Side-chain choices in a minibinder for a Bacillales arabinofuranosidase

The starting design is a helical minibinder of 93 residues that lays its third helix across strands and loops of an arabinofuranosidase from Bacillales. All structures and binding effects described here are computed, and none has been measured.

Target sequence: MAWRSFQSFNFQDRFIRHQNFLGELTPIQENSNLDRMDATFNLEWVDESRNLVRFRSYNYPNSFLRHQDFRIKLHAENPADPLMQADSTFVIEPGLAYPYGWEFVSFRCTNPNLSNWYIRHANFHLYISSINPNDELGRKDATFRITNPAILWPR

Starting design: DSDSDSDSDSDIAKQLKKLAEEYDKLIMEKFFNDGGTIKDIDLLFIALEVLLIYLNPLYRKGGKGEKKKLKKAIKELKKILRKTRRLARRRNQ

The predicted pose of the binder on its target:
């Protein structure tokens, strides 16, 4: 796929990034290469026809975003750990808050025990949570805009 | 209407029509210059990838007639994506 950044639908000054190996939602300082790198991921197809993707970190290139204990974390690949592979694989879908725009998406867990659970922000931290379709705020928290990668934004 | 979780033919047709209208408007106004050249190949690539992301679940949920139309549309979109990816890669070299 390609290097991308992910802007919050409802906090448009904030982007998905890793910080201290945790998934966070923060502003990205224009003059900080570290911030820009932390917010840059390769959105890789695991299976394009099934919309399965992983988030490879730009500055930790052997590490992927994964859920663990409902928290999004950045962990290194472990070929001997199929749970790590499963927890770092998401279904990319039309954005729960706006499924008609050319850039809005949501990321659903693949584990059948988490069938309605999505990456979402809460208090500017990233978690997975069950999202009720009637919960407008929950849908917005789980919707992100795909953008050009922060490491390449104009300076 | 009782099929909000089963995606009836009517619901899928509405979603497809709205997607087509949004992309037609967006592609002509946002990604092409008046002379027909591409303004921003990287943004076009993102828009086309997101269109594939939107079409795949409609294909899986659609009825027989809708699947046939969507299969053709997805096939054509994948051809465009391959061309767009090659163009984007050459600019990054």
């Amino acid at each position: 796929m390609a290097w991308r950044s992910f802007q919050s639908f409802n906090f448009q000054d904030r982007f998905i990034r890793h910080q201290n190996f945790l998934g966070e939602l923060t502003p990205i300082q224009e003059n900080s290469n570290l911030d820009r790198m932390d917010a840059t991921f390769n959105l890789e197809w695991v299976d394009e026809s099934r919309n399965l993707v992983r988030f490879r970190s730009y500055n930790y290139p052997n590490s992927f975003l994964r859920h663990q204990d409902f928290r999004i974390k950045l962990h290194a690949e472990n070929p001997a750990d199929p749970l790590m592979q499963a927890d770092s694989t998401f279904v990319i879908e039309p954005g729960l808050a706006y499924p008609y725009g050319w850039e809005f998406v949501s990321f659903r867990c693949t584990n059948p025990n988490l069938s309605n659970w999505y990456i979402r922000h809460a208090n500017f931290h990233l978690y997975i949570s069950s999202i009720n379709p009637n919960d407008e705020l929950g849908r917005k928290d789980a919707t992100f805009r795909i953008t050009n990668p922060a490491i390449l934004w104009p300076r | 209407d009782s099929d909000s979780d089963s995606d009836s033919d009517s619901d899928i047709a509405k979603q497809l029509k709205k997607l087509a209208e949004e992309y037609d408007k967006l592609i002509m106004e946002k990604f092409f210059n008046d002379g027909g050249t591409i303004k921003d190949i990287d943004l076009l690539f993102i828009a086309l990838e997101v269109l594939l992301i939107y079409l795949n679940p409609l294909y899986r949920k659609g009825g027989k007639g809708e699947k046939k139309k969507l299969k053709k549309a997805i096939k054509e979109l994948k051809k465009i994506l391959r061309k767009t990816r090659r163009l984007a890669r050459r600019r990054n070299q």

Along helix 3, the binder's Ile46, Val50, Ile53 and Tyr54 form a largely nonpolar ridge against the target, flanked by polar contacts. The binder's Tyr23, Leu26, Lys30 and Phe31 gather around Trp102 in a target loop. Every mutation is made in the binder and compared with the baseline, the best design so far.

Should p.Phe31Val be considered a gain-of-binding variant?

Prediction: No, it loses binding heavily. Phe31 in helix 2 rests against target Trp102, and with valine the binder cannot be placed reliably. A short, branched side chain probably cannot replace the ring's broad contact with tryptophan.

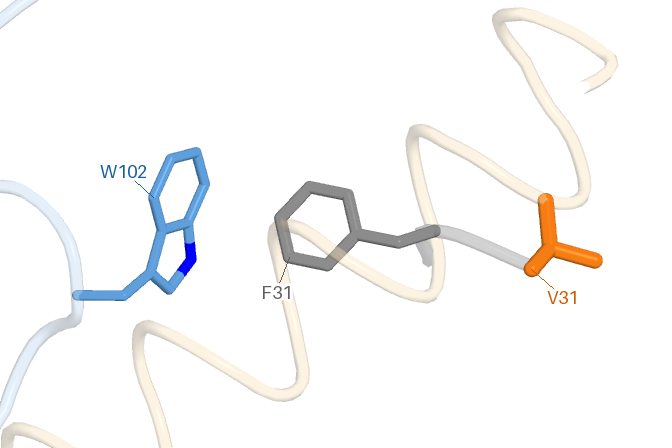
p.Phe31Val overlaid on the baseline pose near target Trp102, with the old side chain gray, the new one orange and target residues blue. The close-ups each come from a single predicted structure, whose polar contacts are dashed; the text goes by what most predictions agree on, which may be fewer bonds.

In terms of binding, is p.Arg60Tyr an improvement or a regression?

Prediction: A large regression. Arg60 in helix 3 donates a hydrogen bond to the backbone of target Ser49. The variant has no dependable pose, perhaps because a rigid ring cannot position a donor as flexible arginine does.

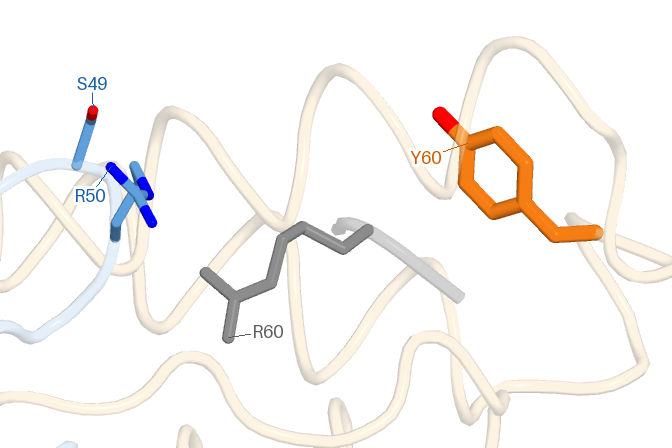
p.Arg60Tyr overlaid on the baseline pose near target Ser49 and Arg50.

Following p.Arg60His, how does the binder compare with the baseline?

Prediction: It binds far worse, and its placement is again uncertain. Histidine can donate a hydrogen bond but may be too short to reach the backbone of target Ser49.

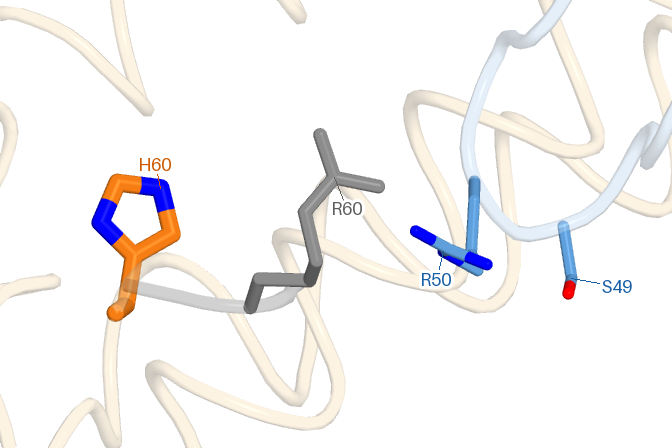
p.Arg60His overlaid on the baseline pose near target Ser49 and Arg50.

Does p.Glu49Gln count as a gain-of-binding variant?

Prediction: No, it loses binding. Glu49 in helix 3 touches target Met1 and forms a salt bridge with target Arg4. No trustworthy pose emerges, but glutamine keeps the size while removing the charge, which suggests that the charge matters.

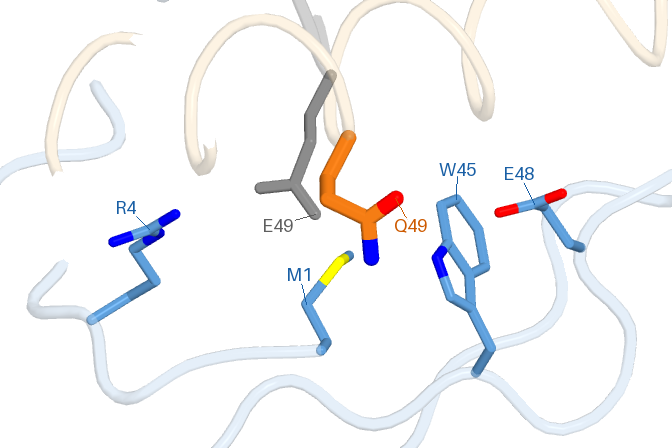
p.Glu49Gln overlaid on the baseline pose near target Met1, Arg4, Trp45 and Glu48.

Is p.Ile46Thr an improvement or a regression in binding?

Prediction: Neither; it performs on par, so the starting design remains the baseline. Ile46 lies against target Arg4, Ile146, Thr147 and Asn148. Threonine keeps the Arg4 and Ile146 contacts and adds a hydrogen bond to Arg4, which may offset the lost packing.

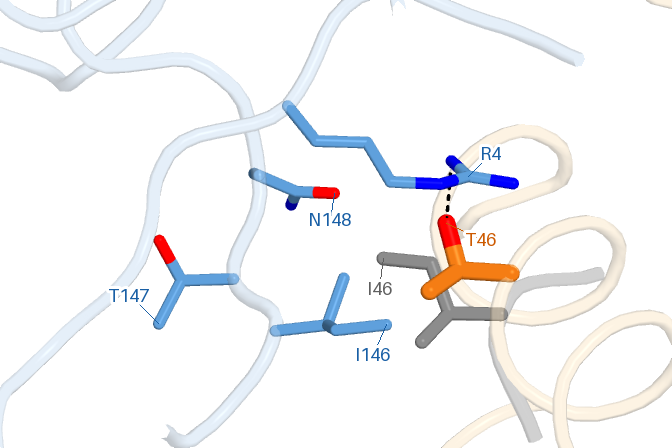
p.Ile46Thr with target Arg4, Ile146, Thr147 and Asn148.

How does the binder fare against the baseline after p.Pro57Tyr?

Prediction: It binds far better and becomes the baseline. Pro57 in helix 3 only grazes target Asn51 and Pro94, whereas tyrosine settles against the target's strand residues Glu93 and Pro94. The ring probably supplies useful surface, and removing proline may also steady the helix. Elsewhere, binder Lys30 gains a salt bridge with target Glu103, while binder Leu26 leaves target Trp102 and binder Tyr54 loses some loop contacts.

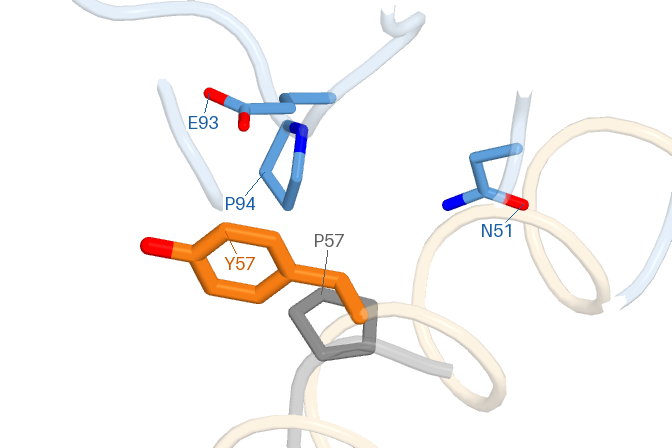
p.Pro57Tyr with target Asn51, Glu93 and Pro94.

Should p.Val50Ala be considered a gain-of-binding variant?

Prediction: No, binding is neutral, and valine stays. Val50 touches target Trp102 and Glu103, while alanine reaches only Trp102. Binder Ile53 also loses target Trp45, but a new contact between binder Asp24 and target Trp102 may compensate.

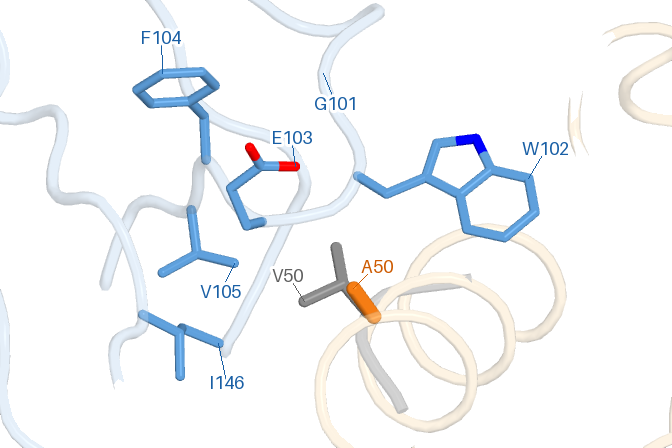
p.Val50Ala with target Trp102, Glu103, Val105 and Ile146.

For binding, is p.Tyr57Lys an improvement or a regression?

Prediction: A large regression, with no reliable pose. Although lysine could in principle pair with target Glu93, it lacks the flat ring that appears to suit the surface of Glu93 and Pro94.

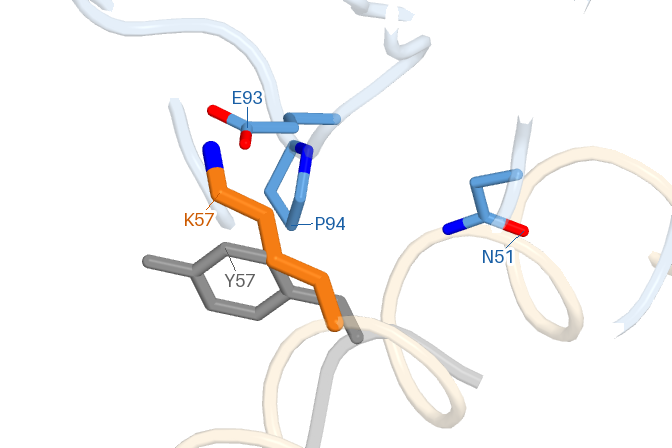
p.Tyr57Lys overlaid on the baseline pose near target Asn51, Glu93 and Pro94.

Following p.Ile53Leu, how does binding compare with the baseline?

Prediction: It is far worse. Ile53 nestles against target Trp45, Ile92 and Glu93, and its backbone hydrogen-bonds to target Asn51. Leucine is just as large and similarly nonpolar, yet leaves the pose unresolved, suggesting that the site is sensitive to where the side chain branches.

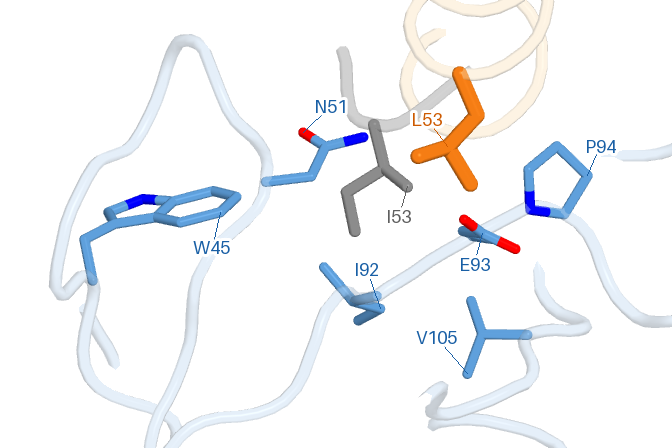
p.Ile53Leu overlaid on the baseline pose near target Trp45, Asn51, Ile92 and Glu93.

Is p.Val50Met a gain-of-binding variant?

Prediction: No, it loses binding heavily. Methionine keeps valine's contacts and also reaches target Ile146, but binder Ile46 loses target Ile146 and Thr147, and binder Lys30 loses its salt bridge. The longer side chain seems to crowd its neighbours.

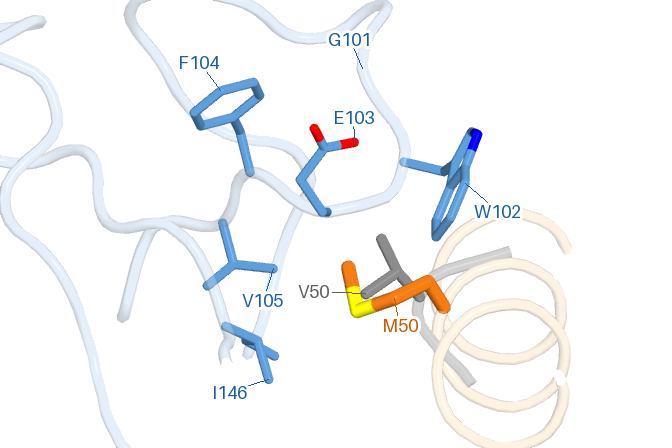
p.Val50Met with target Trp102, Glu103, Val105 and Ile146.

Does p.Ile53Tyr bring an improvement or a regression in binding?

Prediction: A large regression. The variant cannot be positioned with confidence. A bulky ring with a polar tip probably fits poorly where isoleucine meets target Trp45 and Ile92.

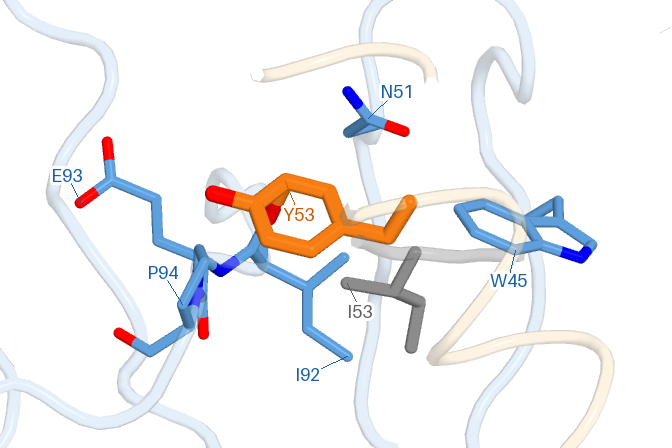
p.Ile53Tyr with target Trp45, Asn51, Ile92 and Glu93.

With p.Leu43Asp, how does the binder compare with the baseline?

Prediction: It binds better, and the mutation is carried forward. Leu43 in helix 3 has no lasting contact with the target, whereas aspartate hydrogen-bonds to target Asn148, whose amide is a plausible partner for a carboxylate. Binder Val50 also gains target Ile146, and binder Tyr54 gains contact with target Pro99 and a hydrogen bond to the backbone of target Tyr100.

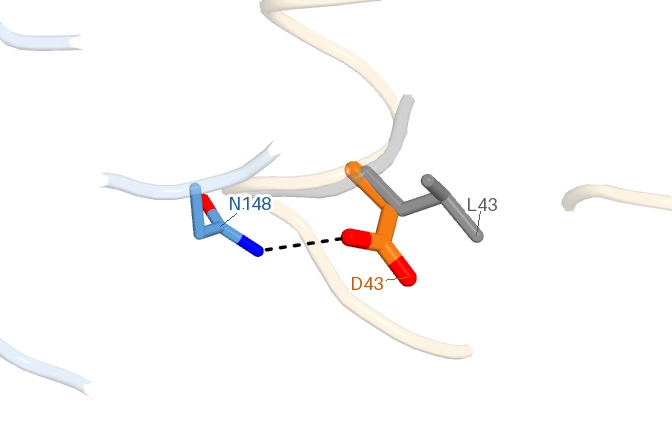
p.Leu43Asp with target Asn148.

Should p.Ile53Trp be considered a gain-of-binding variant?

Prediction: No, it loses binding by a wide margin. Tryptophan retains isoleucine's packing partners and adds target Pro94. However, binder Leu52 loses target Glu48, binder Tyr54 loses hydrogen bonds to the backbone of target Tyr100 and Phe104, and binder Lys30 approaches the like-charged target Arg145. The large ring probably shifts the rest of the interface.

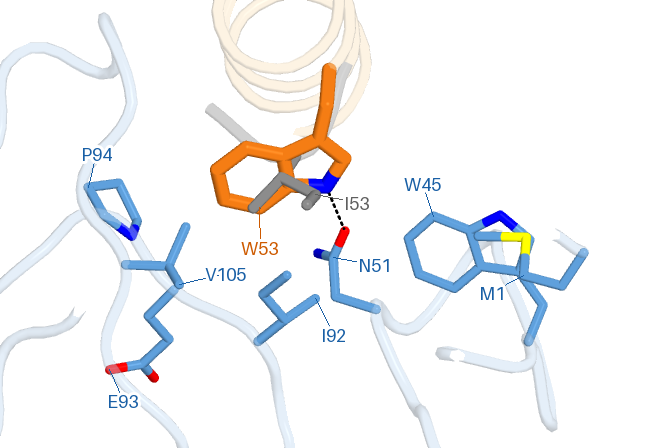
p.Ile53Trp with target Trp45, Asn51, Ile92, Glu93 and Pro94.

In terms of binding, is p.Leu26Asp an improvement or a regression?

Prediction: An improvement, and it joins the baseline. Leu26 in helix 2 no longer touches the target consistently, while aspartate hydrogen-bonds to target Trp102. Binder Asp24 gains contact with target Gly101 and a hydrogen bond to the Trp102 backbone, and binder Lys30 trades its salt bridge for packing against Trp102. This closer hold on the tryptophan appears to outweigh contacts lost by binder Leu51 and Tyr54.

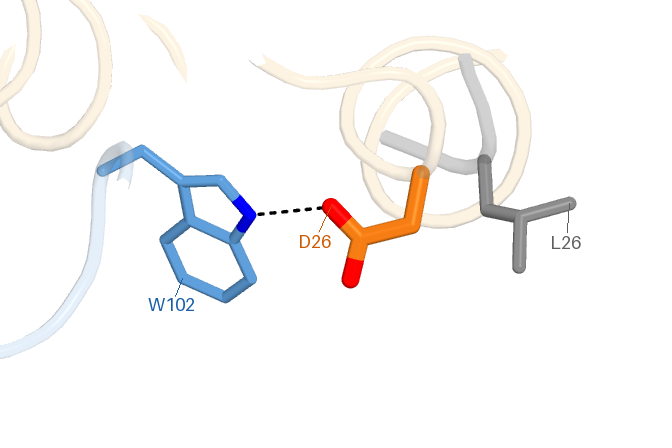
p.Leu26Asp with target Trp102.

Following p.Val50Leu, how does the binder compare with the baseline?

Prediction: It binds far worse. Val50 now touches target Trp102, Glu103, Val105 and Ile146, of which leucine keeps only Trp102 and Ile146. Binder Asp24 and Ile27 also lose contacts with the Trp102 loop, so the extra bulk may unseat it.

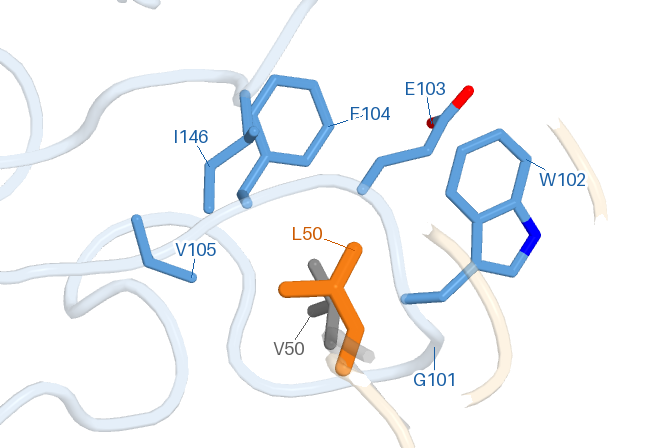
p.Val50Leu with target Trp102, Glu103, Val105 and Ile146.

On the current baseline, is p.Val50Ala a gain-of-binding variant?

Prediction: No, it loses binding. Alanine again reaches only target Trp102, and binder Asp24 loses contacts with target Gly101 and Trp102. A previously neutral mutation is now costly, probably because valine and its surroundings have more contacts to lose.

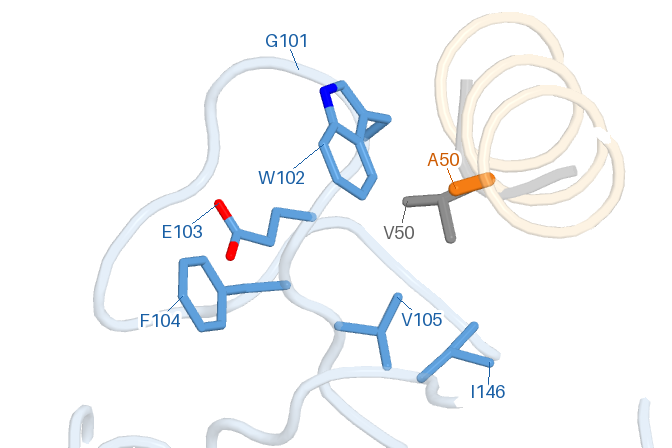
p.Val50Ala with target Gly101, Trp102, Glu103, Val105 and Ile146.

Is p.Tyr57Met an improvement or a regression in binding?

Prediction: A regression, so tyrosine stays. Methionine keeps target Pro94 but not Glu93, and binder Asp24 and Asp43 lose hydrogen bonds to the target. A flexible nonpolar chain seems to replace the ring only in part.

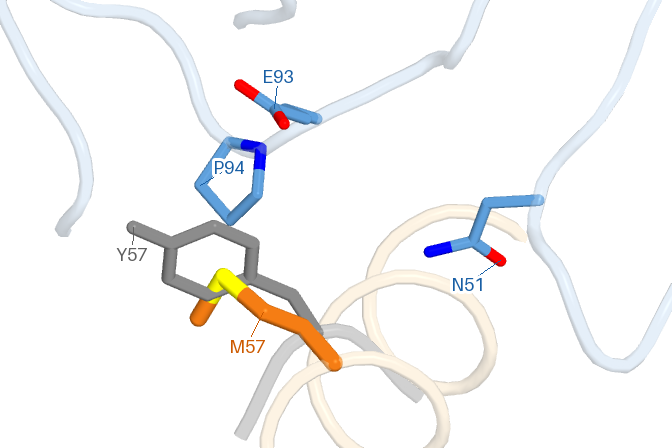
p.Tyr57Met with target Asn51, Glu93 and Pro94.

The best design of the series is p.Leu26Asp/p.Leu43Asp/p.Pro57Tyr. It is predicted to bind far better than the start, and its interface is modelled with confidence.

Final design: DSDSDSDSDSDIAKQLKKLAEEYDKDIMEKFFNDGGTIKDIDDLFIALEVLLIYLNYLYRKGGKGEKKKLKKAIKELKKILRKTRRLARRRNQ

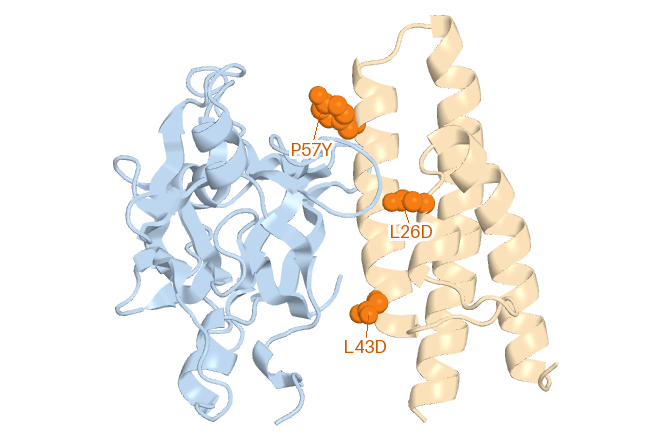
The final complex, with the target pale blue, the binder pale orange and side chains that differ from the start as orange spheres.

Against this target, the predictions favor a closely fitted helix with β-branched side chains at its centre: binder Val50 beside target Trp102, Val105 and Ile146, and binder Ile53 against target Trp45 and Ile92. They also favor aromatic rings at binder position 31, against target Trp102, and at position 57, over target Glu93 and Pro94.

Around that core, the preferred binder residues are polar: Asp26 for target Trp102, Asp43 for target Asn148, a charged Glu49 for target Arg4, and a long Arg60 for the target backbone at Ser49 or Arg50. Binder position 46 tolerates threonine, at least in the starting design. The predictions argue against enlarging Val50 or, in the final design, shrinking it. They also disfavor leucine or large rings at 53, removing the ring at 31 or 57, neutralizing Glu49, and tyrosine or histidine at 60.